# Side-chain substitutions in a minibinder against a PadR family regulator

The target was a PadR family transcriptional regulator from the Terrabacteria group.

Target sequence: MLKHGILGLLNYGDMTGYEIRETFQNSLNFFWTAQSSQIYRELRTLEKSGWITMTTIKQKGKPSKNICHLTDSGKTEFLRWLKEENTHIEARFPILMRVFFLENQKPQENIEFFQQLATDCQQIMDSFASANDNINFYEKKYNLSKQSLYWKMTLDFGKRSLQMYIDWANDCAKMLEENK

Starting binder sequence: MSKRQIIISLLRMKPDSEKAKAFMRSATEETIENGGDPDETRDVLNAFMERMSPENAEEIREHMKEKGL

Backbone model:
């Protein structure tokens, strides 16, 4: 998953490890969270597999940088993964594990938990406004409707997921208020 | 970085944010230092600057000139 996302980015050209990290942490993080250590560890695994090559460049007064290049075998693996017959829906929800045991906290604390969750999700949703504008702008500027279609699909999923959390959390808070 | 990669990287960045400016500076430097396509990078960064305040756009434009982009 993370490895195939990295291969997918490199299919468009070389990137430094920094550029890959920034892309995952600032642009793709609404559907795939990755820590810096996970990204750099994965790059070493990809190189060991022969799917990328890395060129380390020493820099005066800066950390070394790694320029990553997709190999032919890496591209073959990326394309194989896209065709993989596997439609798994995520089945692990840390939030639901917590909610399942909330009888062990006071009702007012639980109401506040759900209210804060809804507020936090709305703030994340509001942060997506730039993504809509950016996609539409680049789509028109470069005639990228075929490409941006898939970017829109992932963004739409993120927005729908956040709206579901907002609605669910508000409903849970209301249920608790009504049963105090 | 290619045009597509730069667009993907900027996809969720607010035009006048410090993150966008930092990325655009880095993309400029990497293009010059690592043999990227200067015309593609210039084109995509100039397009993004159309969405920025004149002050922030000028900051990036000055950096691009300083680095030879």
């Amino acid at each position: 998953m993370l490895k195939h996302g990295i291969l997918g980015l490199l299919n468009y050209g070389d990137m430094t490890g920094y550029e890959i990290r920034e892309t995952f942490q600032n642009s793709l993080n609404f559907f795939w969270t990755a820590q810096s250590s996970q990204i750099y560890r994965e790059l070493r695994t990809l190189e060991k597999s022969g799917w990328i090559t890395m060129t380390t460049i020493k820099q005066k007064g800066k950390p070394s940088k790694n320029i990553c290049h997709l190999t032919d075998s890496g591209k073959t693996e990326f394309l194989r993964w896209l065709k993989e017959e596997n439609t798994h829906i995520e089945a692990r929800f840390p939030i639901l594990m917590r909610v399942f045991f909330l009888e062990n906290q006071k009702p007012q604390e639980n109401i506040e938990f759900f209210q804060q969750l809804a507020t936090d999700c709305q703030q994340i949703m509001d942060s997506f406004a730039s993504a809509n504008d950016n996609i539409n702008f680049y789509e028109k500027k470069y005639n990228l409707s075929k490409q941006s279609l898939y970017w829109k699909m992932t963004l739409d999923f993120g927005k729908r997921s956040l709206q579901m959390y907002i609605d669910w959390a508000n409903d849970c808070a209301k249920m608790l208020e009504e049963n105090k | 970085m290619s045009k597509r990669q730069i667009i993907i990287s900027l996809l969720r960045m607010k035009p006048d944010s410090e993150k966008a400016k930092a990325f655009m500076r880095s993309a400029t430097e990497e293009t010059i230092e690592n043999g990227g396509d200067p015309d593609e990078t210039r084109d995509v960064l100039n397009a993004f600057m159309e969405r920025m305040s004149p002050e922030n756009a000028e900051e990036i434009r000055e950096h691009m000139k300083e680095k030879g982009l």

All structures were computed, and the effects on binding are estimates that have not been checked by experiment.

## 1. E29→K

Reversing this charge in the binder's second helix was predicted to be harmless. Glutamate had only grazed target K62, and lysine placed a like charge nearby, perhaps too peripherally to matter. The starting design remained the template, the best design so far and the basis for the next comparison.

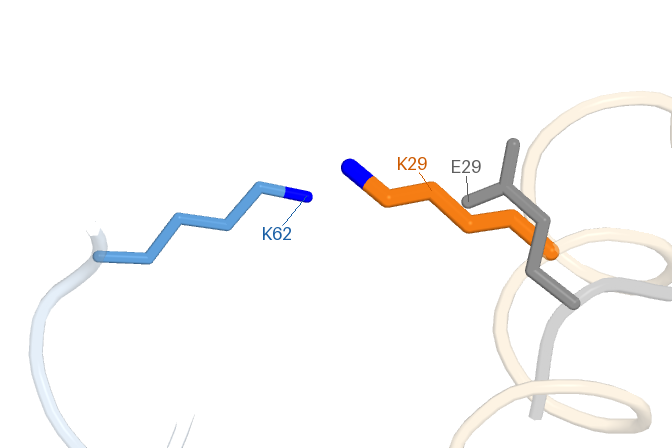
E29→K beside target K62, with the old side chain in gray, the new one in orange and the target in blue. Throughout, dashed lines are the polar contacts of just the one model drawn; the text goes by what most predictions agree on, which may be fewer bonds.

## 2. D43→F

This substitution in helix 3 was predicted to destabilize the complex and was discarded. Aspartate had rested against target Y142 and hydrogen-bonded to it through both side chain and backbone. Phenylalanine cannot supply the side-chain bond, a plausible cause, although the mutant could not be positioned reliably.

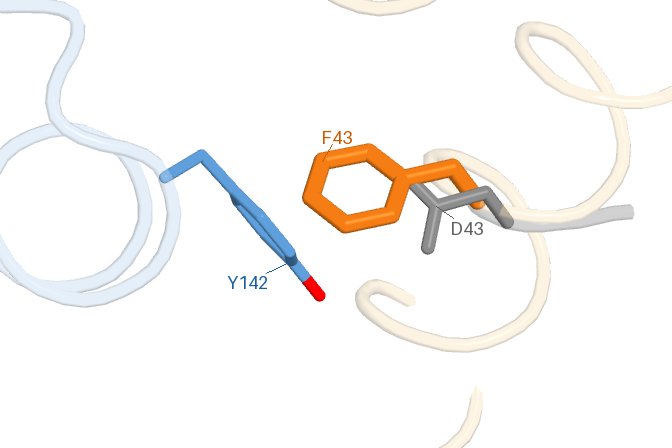
D43→F next to target Y142.

## 3. S9→K

Lysine at this position in helix 1 was predicted to be harmful, so serine stayed. The small hydroxyl had formed a hydrogen bond with target T23. A long, charged chain may fit poorly there, but the model was too uncertain to establish its contacts.

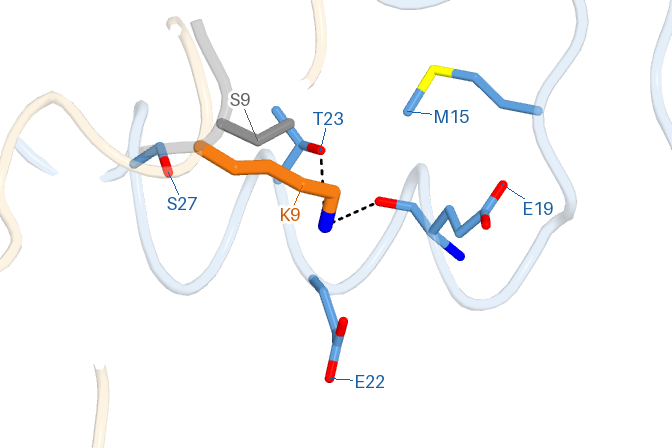
S9→K among target M15, E19, E22, T23 and S27.

## 4. R4→I

The isoleucine mutant was predicted to stabilize the complex and became the template. In helix 1, arginine had lain against target Y12, Q147 and W151, whereas isoleucine touched target Y12 and L144. A compact hydrocarbon probably suited these largely nonpolar neighbors because it avoided the cost of drawing a charge out of water.

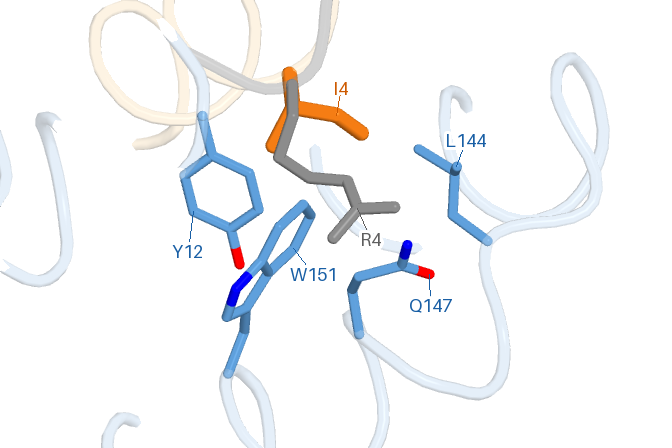
R4→I with target Y12, L144, Q147 and W151.

## 5. R12→Y

Tyrosine in the loop after helix 1 was predicted to be advantageous and joined I4 in the template. It preserved arginine's contacts with target S27, F30 and F128 and added A131, while giving up hydrogen bonds to N29 and S127. An uncharged ring may have complemented this partly aromatic patch better. Contacts along helix 2 also shifted, with binder F23 meeting target E22 and binder S26 bonding to target Y18.

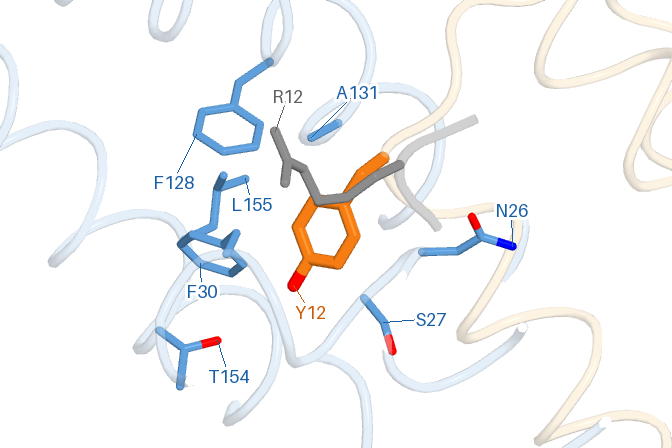
R12→Y near target S27, F30, F128 and A131.

## 6. I7→N

Asparagine was predicted to be severely damaging and was rejected. From helix 1, isoleucine had nestled against the aromatic rings of target Y138, Y142 and W151. No dependable arrangement emerged for the mutant, but a polar amide would presumably be a poor replacement for hydrocarbon in that cluster.

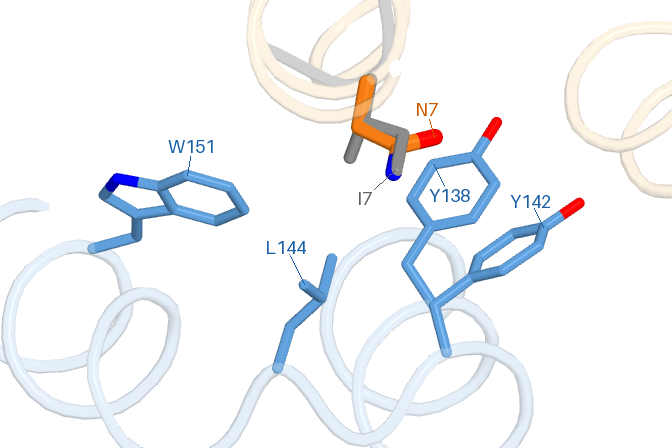
I7→N amid target Y138, Y142, L144 and W151.

## 7. Y12→M

Exchanging the binder's Y12 for methionine was predicted to be tolerated, with no clear gain, and tyrosine was retained. Methionine touched the same four target residues and also reached L155, though some helix 2 contacts disappeared. The patch thus seemed to favor an uncharged, bulky side chain without requiring a ring.

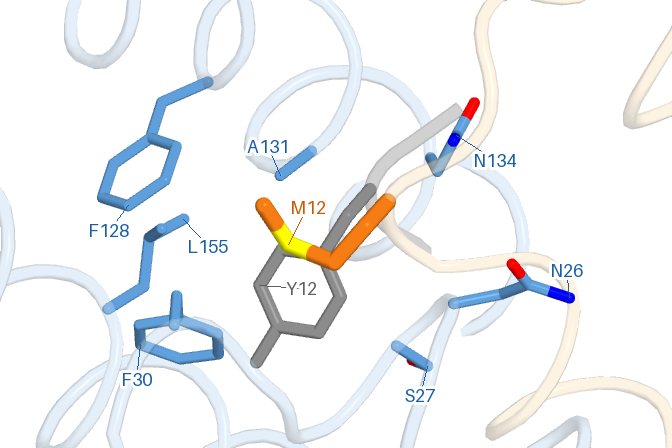
Binder Y12→M with target S27, F30, F128, A131 and L155.

## 8. F23→H

This helix 2 substitution was predicted to be neutral, leaving the template unchanged. Phenylalanine had leaned on target E22, while histidine only brushed E22 and N26. The ring's contact with an acidic side chain apparently contributed little, or rearranged hydrogen bonds elsewhere compensated.

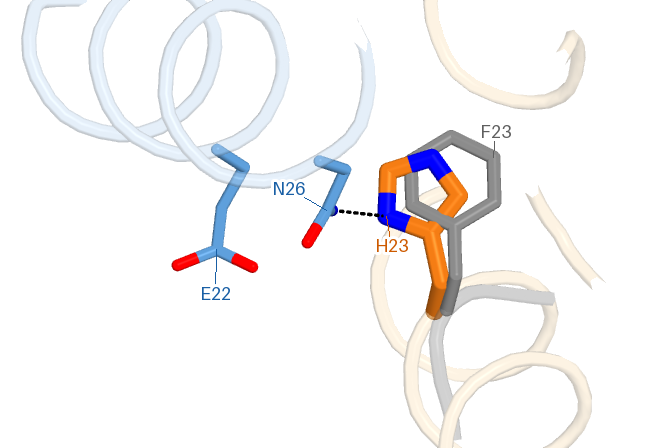
F23→H beside target E22 and N26.

## 9. E30→S

Shortening this helix 2 residue was predicted to be harmless, but the substitution was not adopted. Glutamate had touched target Y18 and E19 and formed a salt bridge with K65, at the price of lying near E19's negative charge. Serine instead hydrogen-bonded to E19. That bond and the relief of repulsion may have offset the lost bridge.

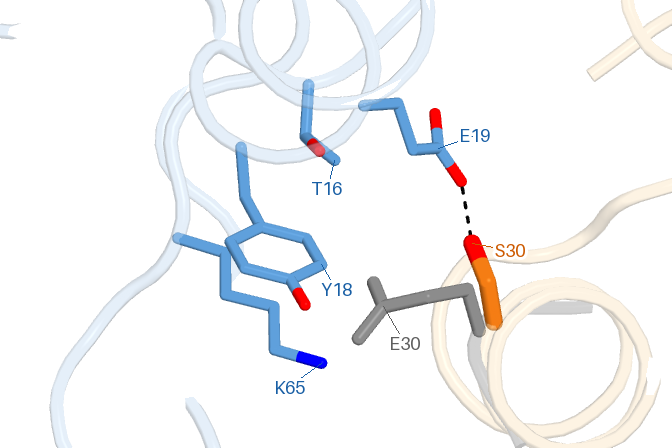
E30→S with target T16, Y18, E19 and K65.

## 10. K14→G

Removing this loop side chain left predicted stability about the same, and the template stood. Lysine had contacted target S127, whereas glycine scarcely reached S130, suggesting that the lysine contact was dispensable.

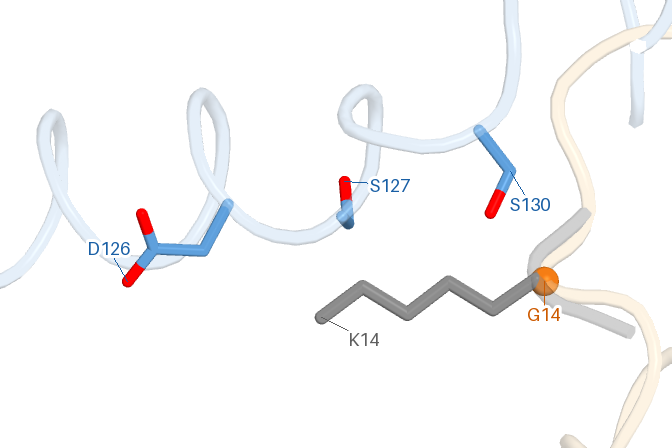
K14→G near target D126, S127 and S130.

## 11. K14→L

Leucine at the same position was predicted to be harmful and was set aside. It touched target A129 in place of S127. Because glycine had lost the S127 contact without penalty, these contacts did not explain the decline.

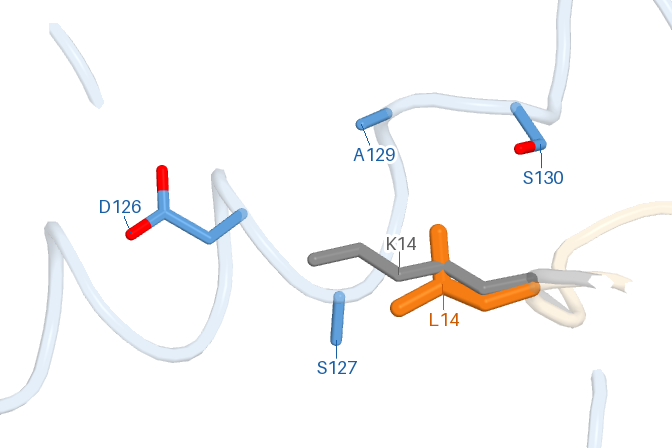
K14→L near target D126, S127, A129 and S130.

## 12. I7→L

This exchange of isomers was predicted to destabilize the complex, so isoleucine was kept. Leucine still met target Y138 and Y142, but both it and neighboring binder I8 lost contact with target W151, despite new contacts elsewhere along helix 1. The site appeared sensitive to branching as well as hydrophobicity.

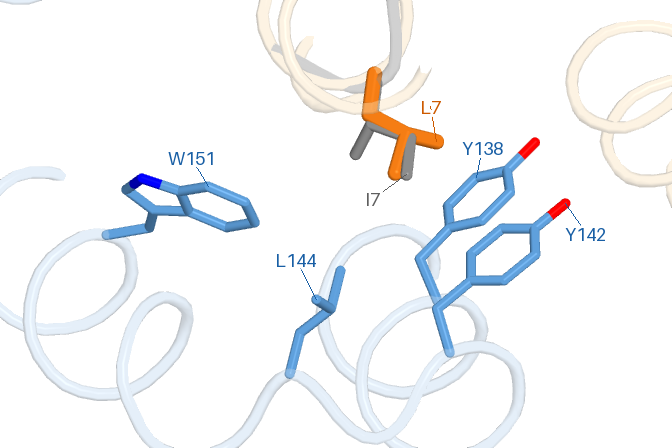
I7→L against target Y138, Y142, L144 and W151.

## 13. E50→R

Charge reversal here in helix 3 was predicted to be damaging and was not carried forward. A salt bridge with target K141 gave way to two neighboring positive charges, the likeliest cause. The bridge from binder E30 to target K65 also vanished, although its loss had been tolerated in E30→S.

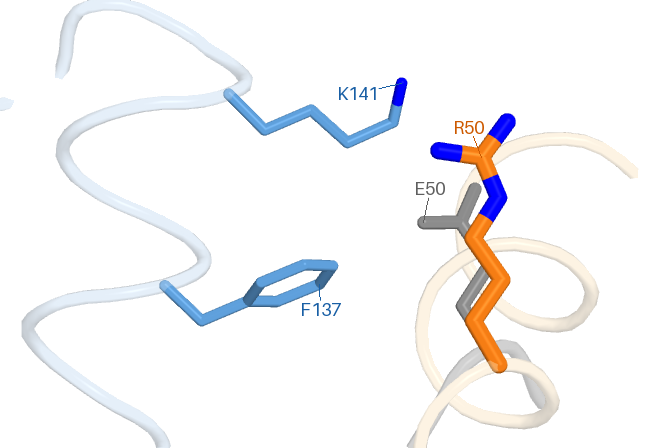
E50→R beside target F137 and K141.

## 14. S9→H

Histidine was predicted to be harmful, and the template kept serine. The mutant still hydrogen-bonded to target T23, and it added packing against E22 and T23 and a backbone bond to S27. Binder F23 and S26 lost contacts, but the same losses had been harmless in Y12→M. Together with the lysine result, this suggested limited room at position 9.

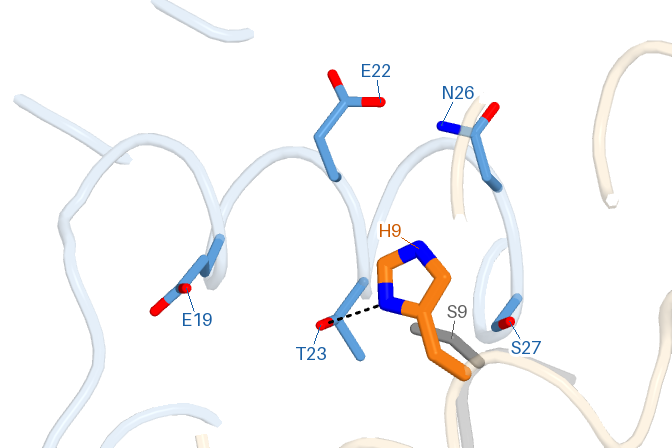
S9→H among target E19, E22, T23, N26 and S27.

## 15. E30→H

This substitution was predicted to be tolerated but did not displace the template. Histidine maintained contact with target Y18 and E19 while removing both the attraction to K65 and the repulsion from E19. As with serine, the opposing effects may have roughly canceled.

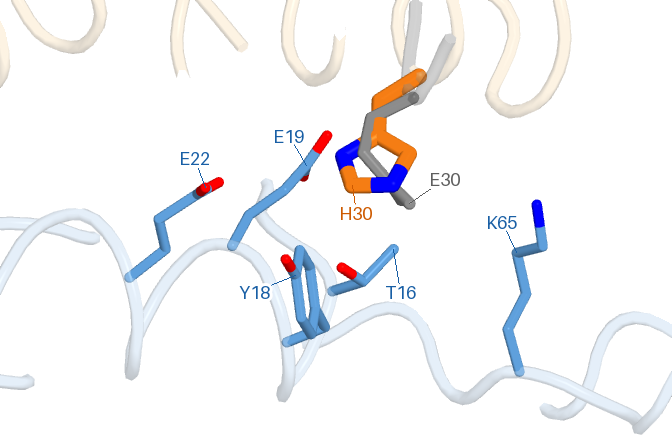
E30→H with target Y18, E19 and K65.

## 16. I7→Y

Tyrosine was predicted to destabilize the complex greatly and was rejected. It retained target Y138 and Y142 but contacted L144 instead of W151, and contacts shifted across all three binder helices. The larger ring may have forced the binder to sit differently against the aromatic cluster.

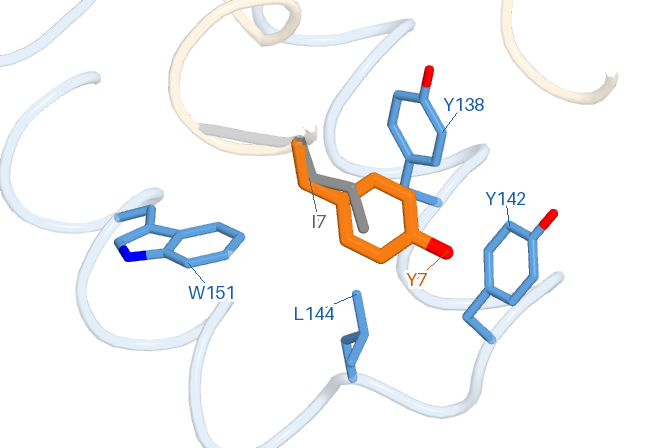
I7→Y amid target Y138, Y142, L144 and W151.

## 17. F48→Q

Glutamine at this helix 3 position was predicted to be helpful and entered the template. Phenylalanine had packed against target Y138 and bonded to it through the backbone, whereas glutamine formed a side-chain hydrogen bond. Binder V44 also lost its contacts with Y138. A flexible amide may have been a better partner for that tyrosine, outweighing the lost packing.

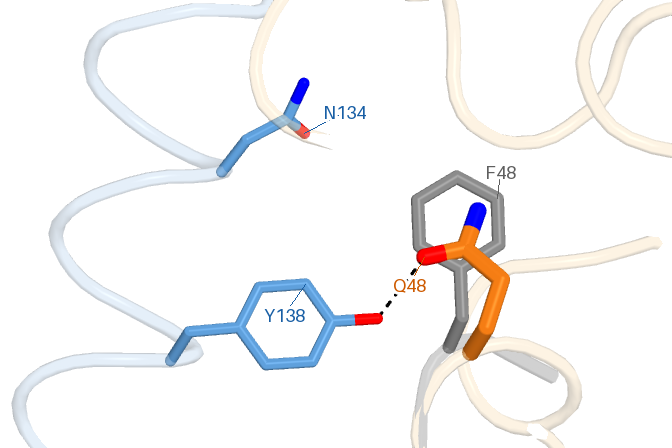
F48→Q beside target N134 and Y138.

## The final design and the target's preferences

The best design was R4→I + R12→Y + F48→Q, predicted to form a far more stable complex than the starting binder, with a confidently modeled interface.

Final binder sequence: MSKIQIIISLLYMKPDSEKAKAFMRSATEETIENGGDPDETRDVLNAQMERMSPENAEEIREHMKEKGL

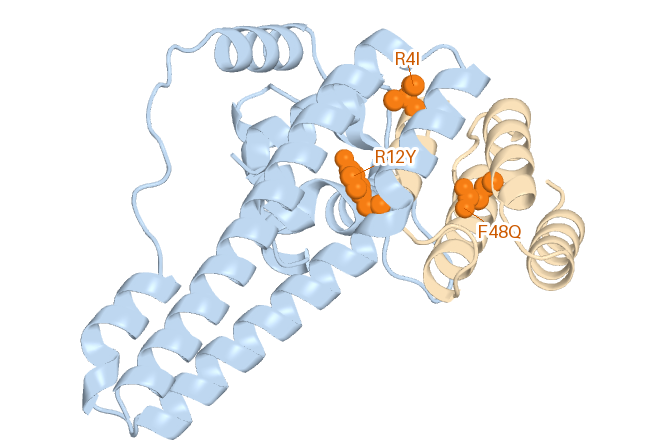
The final complex, with the target in pale blue, the binder in pale orange and the side chains of R4→I + R12→Y + F48→Q as orange spheres.

The predictions favored a binder anchored by helix 1, with isoleucine at position 7 against target Y138, Y142 and W151. They also favored a compact hydrophobic residue at binder position 4, a small hydrogen-bonding serine at 9, and tyrosine or methionine at 12. On helix 3 they preferred polar partners: binder D43 for target Y142, Q48 for target Y138 and E50 for target K141.

Binder positions 23, 29 and 30 accepted the replacements tried, and position 14 accepted glycine but not leucine. The models argued against arginine at 4 or 12, larger residues at 9, phenylalanine at 43 or 48, a positive charge at 50 and, most strongly, a polar amide or bulky ring at 7.